The target is a portion of ribosomal RNA small subunit methyltransferase B from Pseudomonadota. Its binding site is a largely hydrophobic helical surface, bordered by loops and several lysines and arginines.

Target sequence: MKKQRNLRSMAAQAVEQVVEQGQSLSNILPPLQQKVSDKDKALLQELCFGVLRTLSQLDWLINKLMARPMTGKQRTVHYLIMVGLYQLLYTRIPPHAALAENG

Starting minibinder, 82 residues: SEFIEKLKKEEEELREKIRKVLEKLEEAPEEDARRLIRRVERLILKLILIVVIIAIIEEDDDDEEEEEEFYKVAQQVLSNDQ

The predicted pose of the binder on its target:
């Protein structure tokens, strides 16, 4: 039976600690990478650095669509959505995604 | 879960709205085209967010409280007409 850790959730928690609590990613990421397989360590790192590198764009997009800010227990949702958006938008979305709306 | 099914129905509704606005855009005078383009852009962004939320919930379907929180966020997005 699998005991796969949810990489999105791990990345979201790490990014949240960096952004909300001022933690250093260089201190947070290695312990998290020990909890995943060797093949997933690079993906976890890409998600964390990728979201942080594009944080303002992702934050702007979410806030453009939300009627009010996510607060309280919804803050974790906010960061999970950031990771998901990063994967969808920056993991090579074919130009055809916009054109599929014409089919 | 019931949240996933509701979100998939909302995704389908967004896709249909986008199709309808694109149909109007094909026939629109230039004065209306700019407004319709902005509407399509906003609808596409909403669709992207809903698709992301569904993907997150489907990956980890064991936490109904978390799914409900994602559903509430989706509802705020869908009800925001700005």
């Amino acid at each position: 039976m699998k005991k796969q850790r949810n990489l999105r959730s791990m990345a979201a928690q790490a990014v949240e600690q960096v952004v909300e609590q001022g933690q250093s990613l260089s201190n947070i990421l290695p312990p998290l990478q020990q909890k995943v397989s060797d093949k997933d360590k690079a993906l976890l790192q890409e998600l964390c650095f990728g979201v942080l590198r594009t944080l303002s764009q992702l934050d702007w997009l979410i806030n453009k669509l939300m009627a009010r800010p996510m607060t309280g227990k919804q803050r974790t949702v906010h960061y999970l959505i950031m990771v998901g958006l990063y994967q969808l938008l920056y993991t090579r979305i074919p130009p055809h995604a916009a054109l599929a709306e014409n089919g | 879960s019931e949240f996933i099914e509701k979100l998939k129905k909302e995704e389908e509704e967004l896709r249909e709205k986008i199709r309808k606005v694109l149909e109007k855009l094909e026939e629109a005078p230039e004065e209306d085209a700019r407004r319709l383009i902005r509407r399509v852009e906003r609808l596409i962004l909403k669709l992207i967010l809903i698709v992301v939320i569904i993907a997150i919930i489907e990956e980890d379907d064991d936490d109904e409280e978390e799914e409900e929180e994602f559903y509430k966020v989706a509802q705020q997005v869908l009800s925001n007409d700005q």

All structures and outcomes here are computed predictions, untested by experiment. Each variant carries one replacement in the binder and is compared with the parent, the best design so far. Only an improvement is carried forward.

Is the V73M variant predicted to be a weaker or stronger partner for the target? The binder's Val73, in helix 3, rests against target Met66 and Met70.

Result: Much weaker, it appears. The binder can no longer be placed reliably on the target, perhaps because the longer methionine does not fit where valine sits.

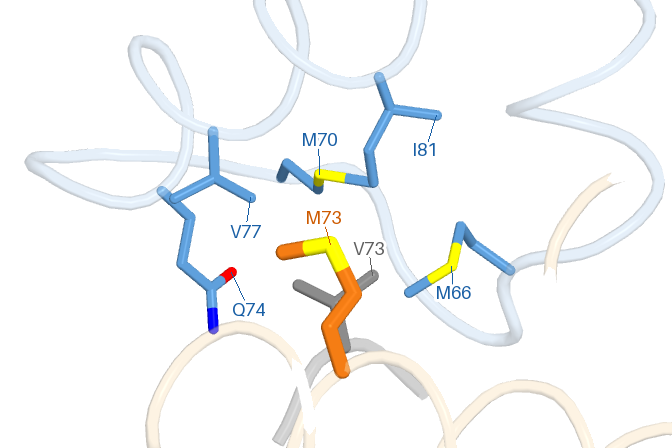
V73M, with the old side chain in gray, the new one in orange, and target residues including Met66 and Met70 in blue. Each close-up shows one of several predicted models, with close polar atoms joined by dashes; the text follows the consensus of the predictions, so the two can differ.

With D62L, does predicted binding go down? Asp62 lies in a binder loop and has no lasting contact with the target.

Result: No, it goes up, and this variant becomes the parent. Leucine makes no lasting contact either, but salt bridges appear from binder Asp60 to target Arg8 and from binder Glu69 to target Lys73. Removing a charge from this very acidic stretch may help it settle.

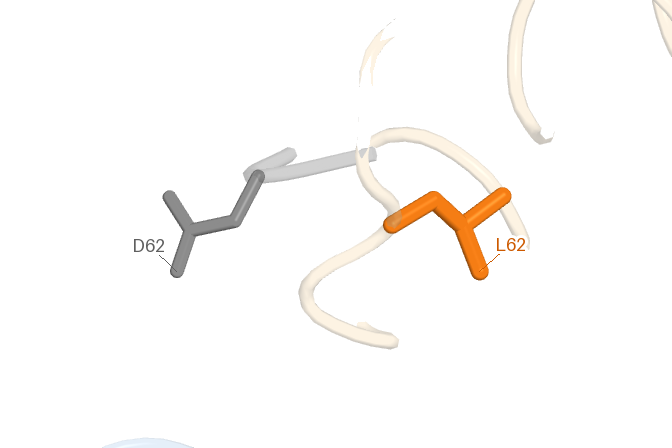
D62L, with the old binder overlaid on the new pose and no target residue near enough to draw.

If E11Y went into the binder, would the modelled complex be more or less stable? Glu11, in binder helix 1, has no regular partner on the target.

Result: About equally stable. Tyrosine finds no partner either. Elsewhere, binder Leu45 meets target Lys64 and binder Asp60 hydrogen-bonds to the backbone of target Arg5, without evident benefit.

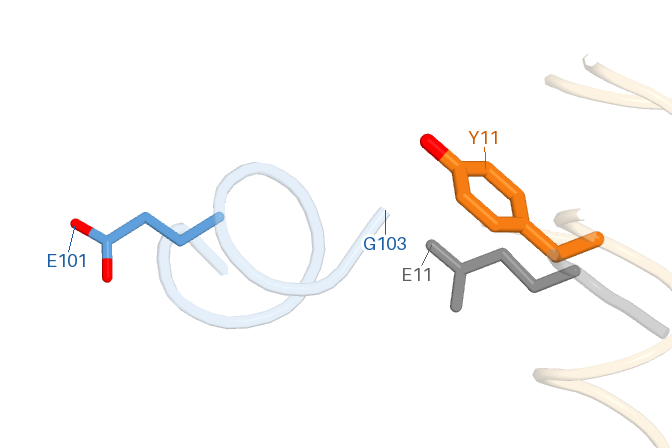
E11Y, shown with target Glu101 and Gly103.

Does V77F make the binder a weaker or stronger partner in the prediction? Val77, in binder helix 3, touches target Leu65.

Result: Weaker, it appears. The ring reaches target Ile62, Leu65, Met66 and Ile81, and binder helix 2 gains contacts too. More contact need not mean better fit, and the added bulk may strain the packing.

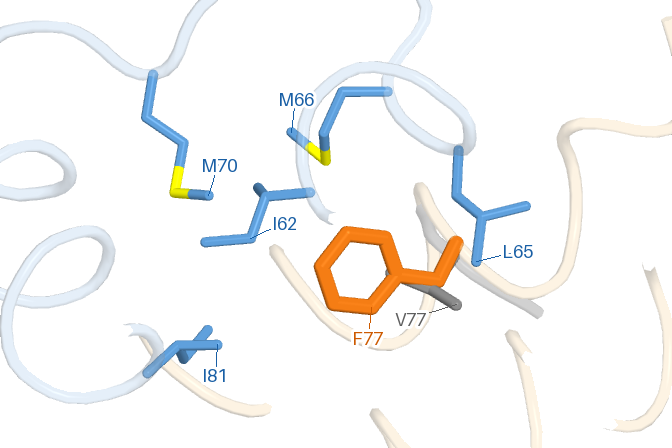
V77F among target Ile62, Leu65, Met66, Met70 and Ile81.

If E65D is introduced, does computed binding drop? Glu65, in binder helix 3, forms a salt bridge with target Lys73.

Result: No, it holds steady. The shorter aspartate loses the bridge, and binder Glu69 also lets go of that lysine, suggesting that these charge pairs contribute little.

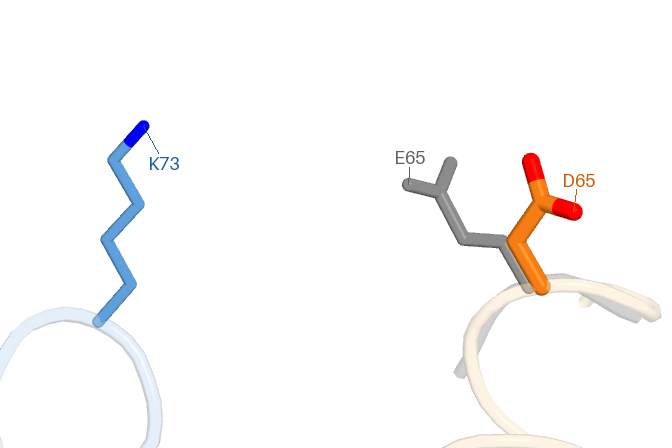
E65D, shown with target Lys73.

Would E69W leave the predicted complex more or less stable? Glu69, in binder helix 3, lies against target Lys73, pairs with its charge, and hydrogen-bonds to target Gln74.

Result: Less stable. Tryptophan trades these interactions for contact with target Val77, and binder Glu65 loses its salt bridge. Since E65D sheds the same bridges harmlessly, the bulky ring or the missing hydrogen bond is the likelier cause.

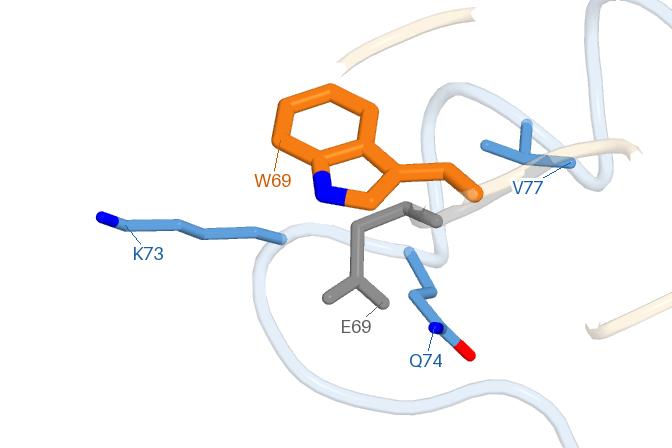
E69W beside target Lys73, Gln74 and Val77.

Is the L45A variant expected to hold the target more weakly or more strongly? Leu45, in binder helix 2, sits against target Leu61 and Leu65.

Result: Apparently neither. Alanine keeps only the contact with target Leu65, so the longer reach of leucine seems dispensable.

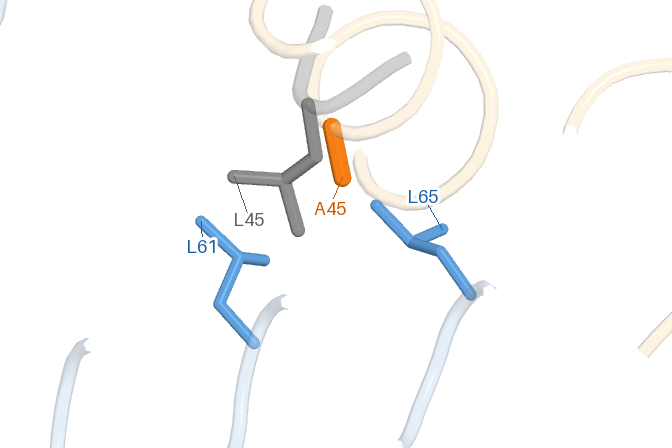
L45A beside target Leu61 and Leu65.

Does introducing N80L lower predicted binding? Asn80, in the binder's tail, hydrogen-bonds to the backbone of target Leu65.

Result: Yes, it drops. Leucine touches the same residue, but its side chain cannot form a hydrogen bond, which probably accounts for the loss.

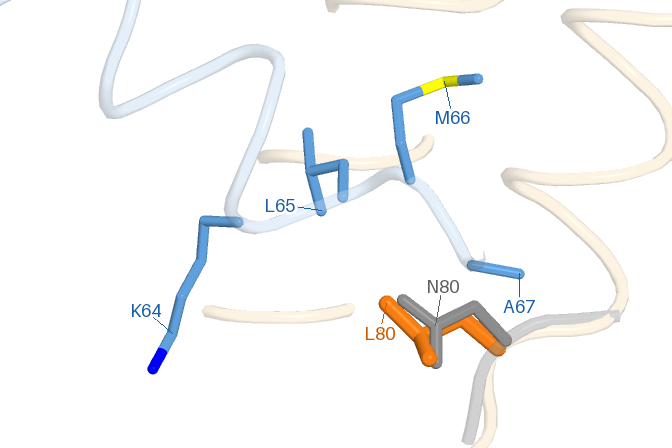
N80L alongside target Lys64, Leu65, Met66 and Ala67.

With V52I in the binder, is the modelled complex more or less stable? Val52, in binder helix 2, nestles among target Ile81, Gly84, Leu85 and Leu88.

Result: Less stable. Isoleucine retains only target Gly84 and Leu85, and contacts along binder helix 3 rearrange. Glycine leaves a shallow hollow on a helix, and one extra carbon may overfill this one.

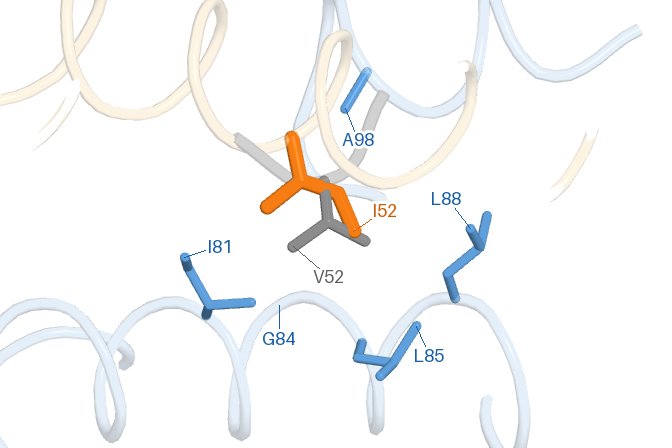
V52I with target Ile81, Gly84, Leu85 and Leu88.

Is the N80I variant a weaker or stronger predicted partner? In the parent, Asn80 still makes its hydrogen bond to the backbone of target Leu65.

Result: Weaker, it appears. Isoleucine leans on target Met66 and Ala67, while both salt bridges to target Lys73 disappear. Two hydrophobic replacements now point to the value of the hydrogen bond.

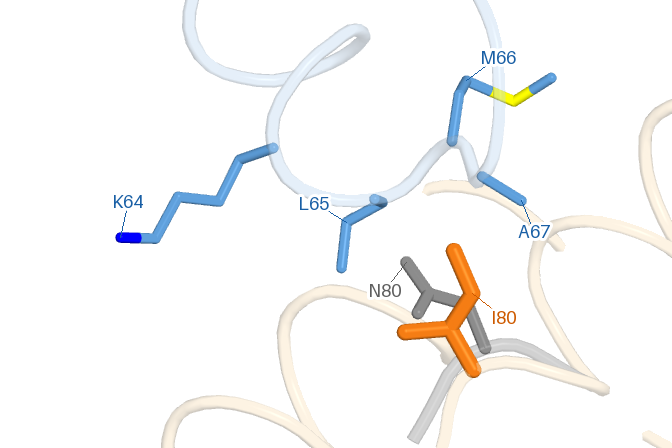
N80I alongside target Lys64, Leu65, Met66 and Ala67.

If V51I is introduced, does computed binding fall? Val51, in binder helix 2, makes no consistent contact with the target.

Result: No, it holds steady. Isoleucine also stays unengaged, which likely explains the tolerance. Binder Glu69 parts from target Lys73, again at no apparent cost.

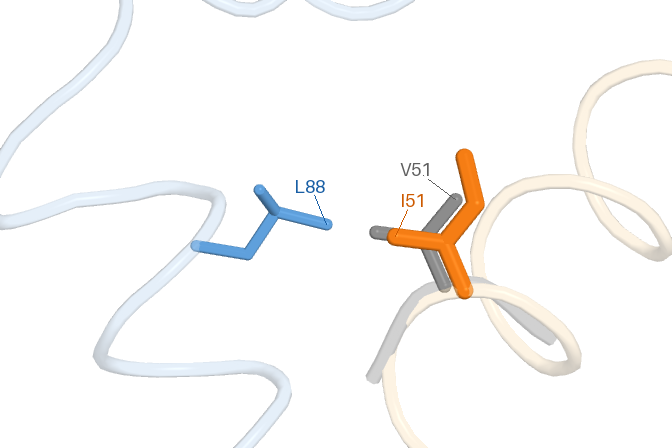
V51I, shown with target Leu88.

If F70L went into the binder, would the predicted complex be more or less stable? Phe70, in binder helix 3, presses against target Val77, Leu80 and Ile81.

Result: More stable, and F70L joins D62L in the parent. Leucine keeps target Val77 and Ile81, while binder Ile53 and Ile56 lose touch with target Ile81 and binder Glu69 loses its salt bridge. These losses do not explain the gain, though a smaller side chain may fit more comfortably.

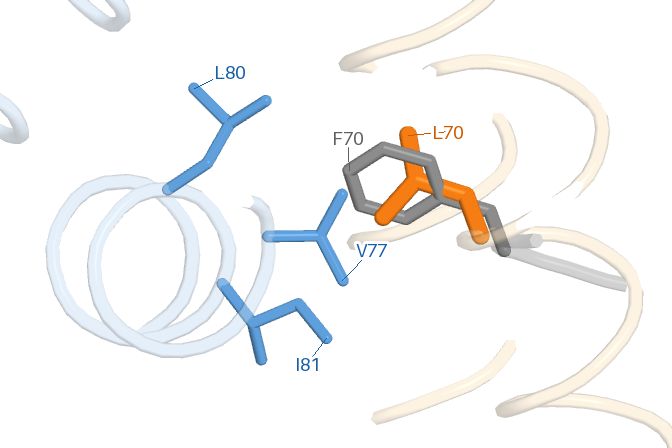
F70L facing target Val77, Leu80 and Ile81.

Is the I48A variant modelled as a weaker or stronger partner? Ile48, in binder helix 2, contacts target Leu88 and Leu89.

Result: Apparently neither. Alanine only grazes target Leu85 and Leu88, suggesting that close packing here is optional.

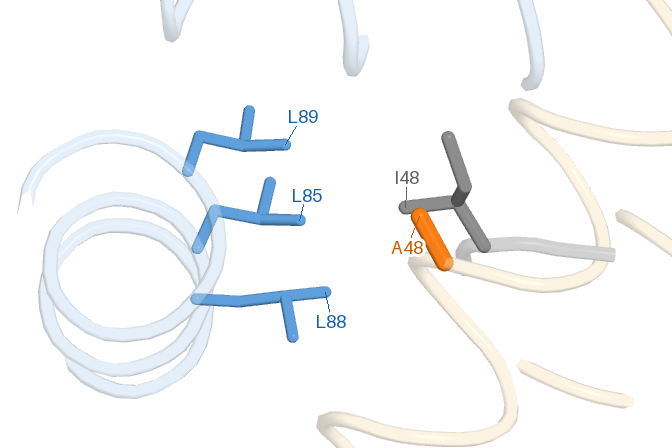
I48A with target Leu85, Leu88 and Leu89.

With L22R, does predicted binding go down? Leu22, in binder helix 1, has no persistent contact with the target.

Result: No, it goes up, and the parent takes on L22R. Arginine has no persistent contact either, but binder Arg42 gains a hydrogen bond to the backbone of target Lys64. The effect seems indirect, and its mechanism is unclear.

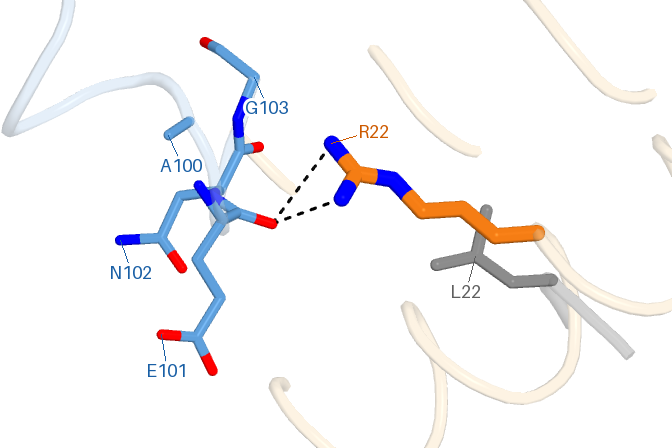
L22R, shown with target Ala100, Glu101, Asn102 and Gly103.

Would I56Q make the computed complex more or less stable? Ile56, in binder helix 2, lies against target Arg8 and Leu80.

Result: Far less stable. Glutamine still touches target Leu80 and hydrogen-bonds to its backbone, but loses target Arg8, and other contacts shift. Burying a polar amide here probably costs more than one hydrogen bond repays.

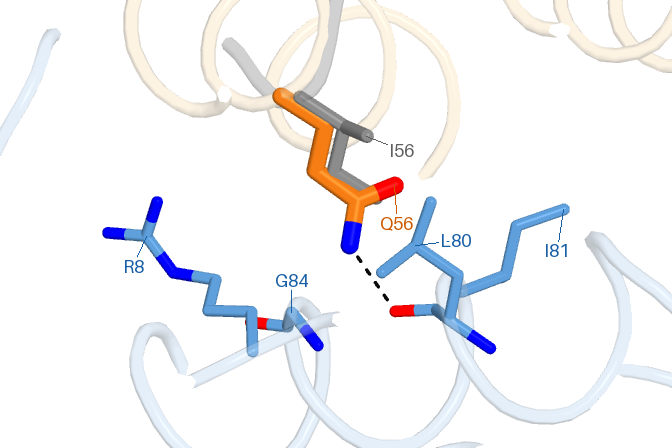
I56Q among target Arg8, Leu80, Ile81 and Gly84.

Is the Q76R variant expected to be a weaker or stronger partner? Gln76, in binder helix 3, rests on target Met66.

Result: Weaker, it appears. Arginine keeps that contact and adds hydrogen bonds to target Gln74 and the backbone of target Arg68, but also lies against the latter's positively charged side chain. Repulsion may outweigh the new bonds, and binder Leu49 and Asn80 each lose some packing.

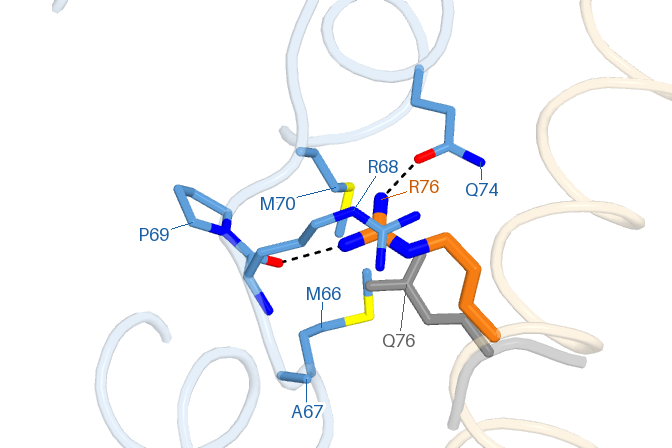
Q76R with target residues including Met66, Arg68 and Gln74.

If V52F is introduced, does predicted binding drop? In the current parent, Val52 fits against target Gly84, Leu85 and Leu88.

Result: Yes, it drops sharply, and no trustworthy arrangement of the complex emerges. Together with V52I, this suggests there is little room for anything larger than valine.

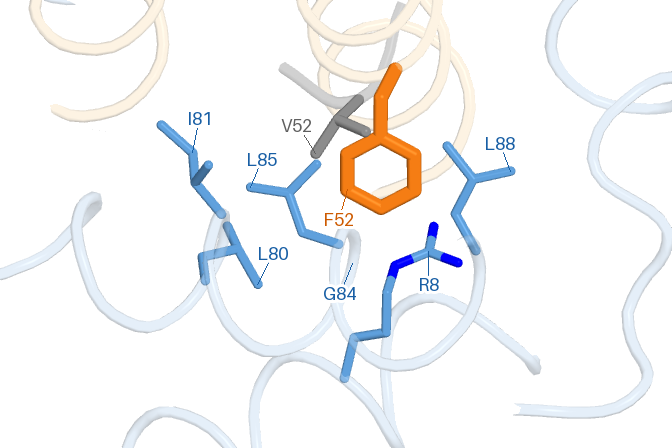
V52F with target residues including Gly84, Leu85 and Leu88.

The best design overall carries D62L, F70L and L22R. It is predicted to be a far better partner than the starting binder, and its interface is modelled with confidence.

Final sequence: SEFIEKLKKEEEELREKIRKVREKLEEAPEEDARRLIRRVERLILKLILIVVIIAIIEEDDLDEEEEEELYKVAQQVLSNDQ

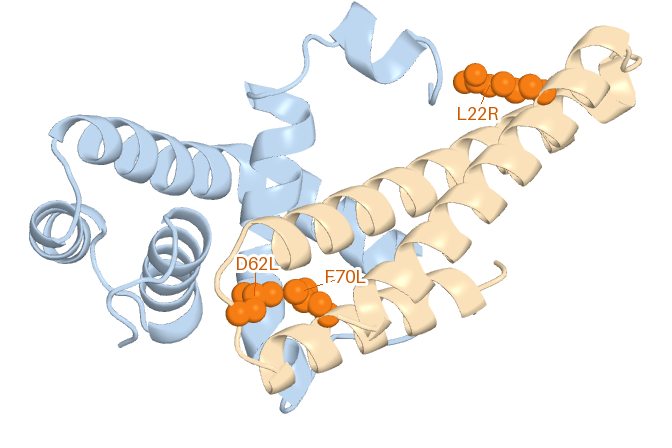
The whole final complex, with the target in pale blue, the binder in pale orange, and side chains that differ from the start as orange spheres.

The predictions favor a binder whose helices 2 and 3 present closely fitted aliphatic side chains. Valine suits binder position 52, over target Gly84, and positions 73 and 77, near target Met66 and Leu65. Position 56 prefers hydrophobic isoleucine to glutamine, and position 70 prefers leucine to phenylalanine. Binder Leu45 and Ile48 each tolerate alanine, while binder Leu49 contacts target Leu65 and Leu85 but is untested.

Around this core, the predictions favor binder Asn80 for its hydrogen bond to the target backbone, along with binder Gln76 and Glu69. Binder Leu62 and Arg22 appear to help indirectly. Salt bridges to target Lys73 seem expendable, and those from binder Glu59 and Asp60 to target Arg8 remain untested. The changes to avoid, by these predictions, are added bulk at binder positions 52, 69, 73 and 77, a polar group at 56, a hydrophobic side chain at 80, and a positive charge at 76 beside target Arg68.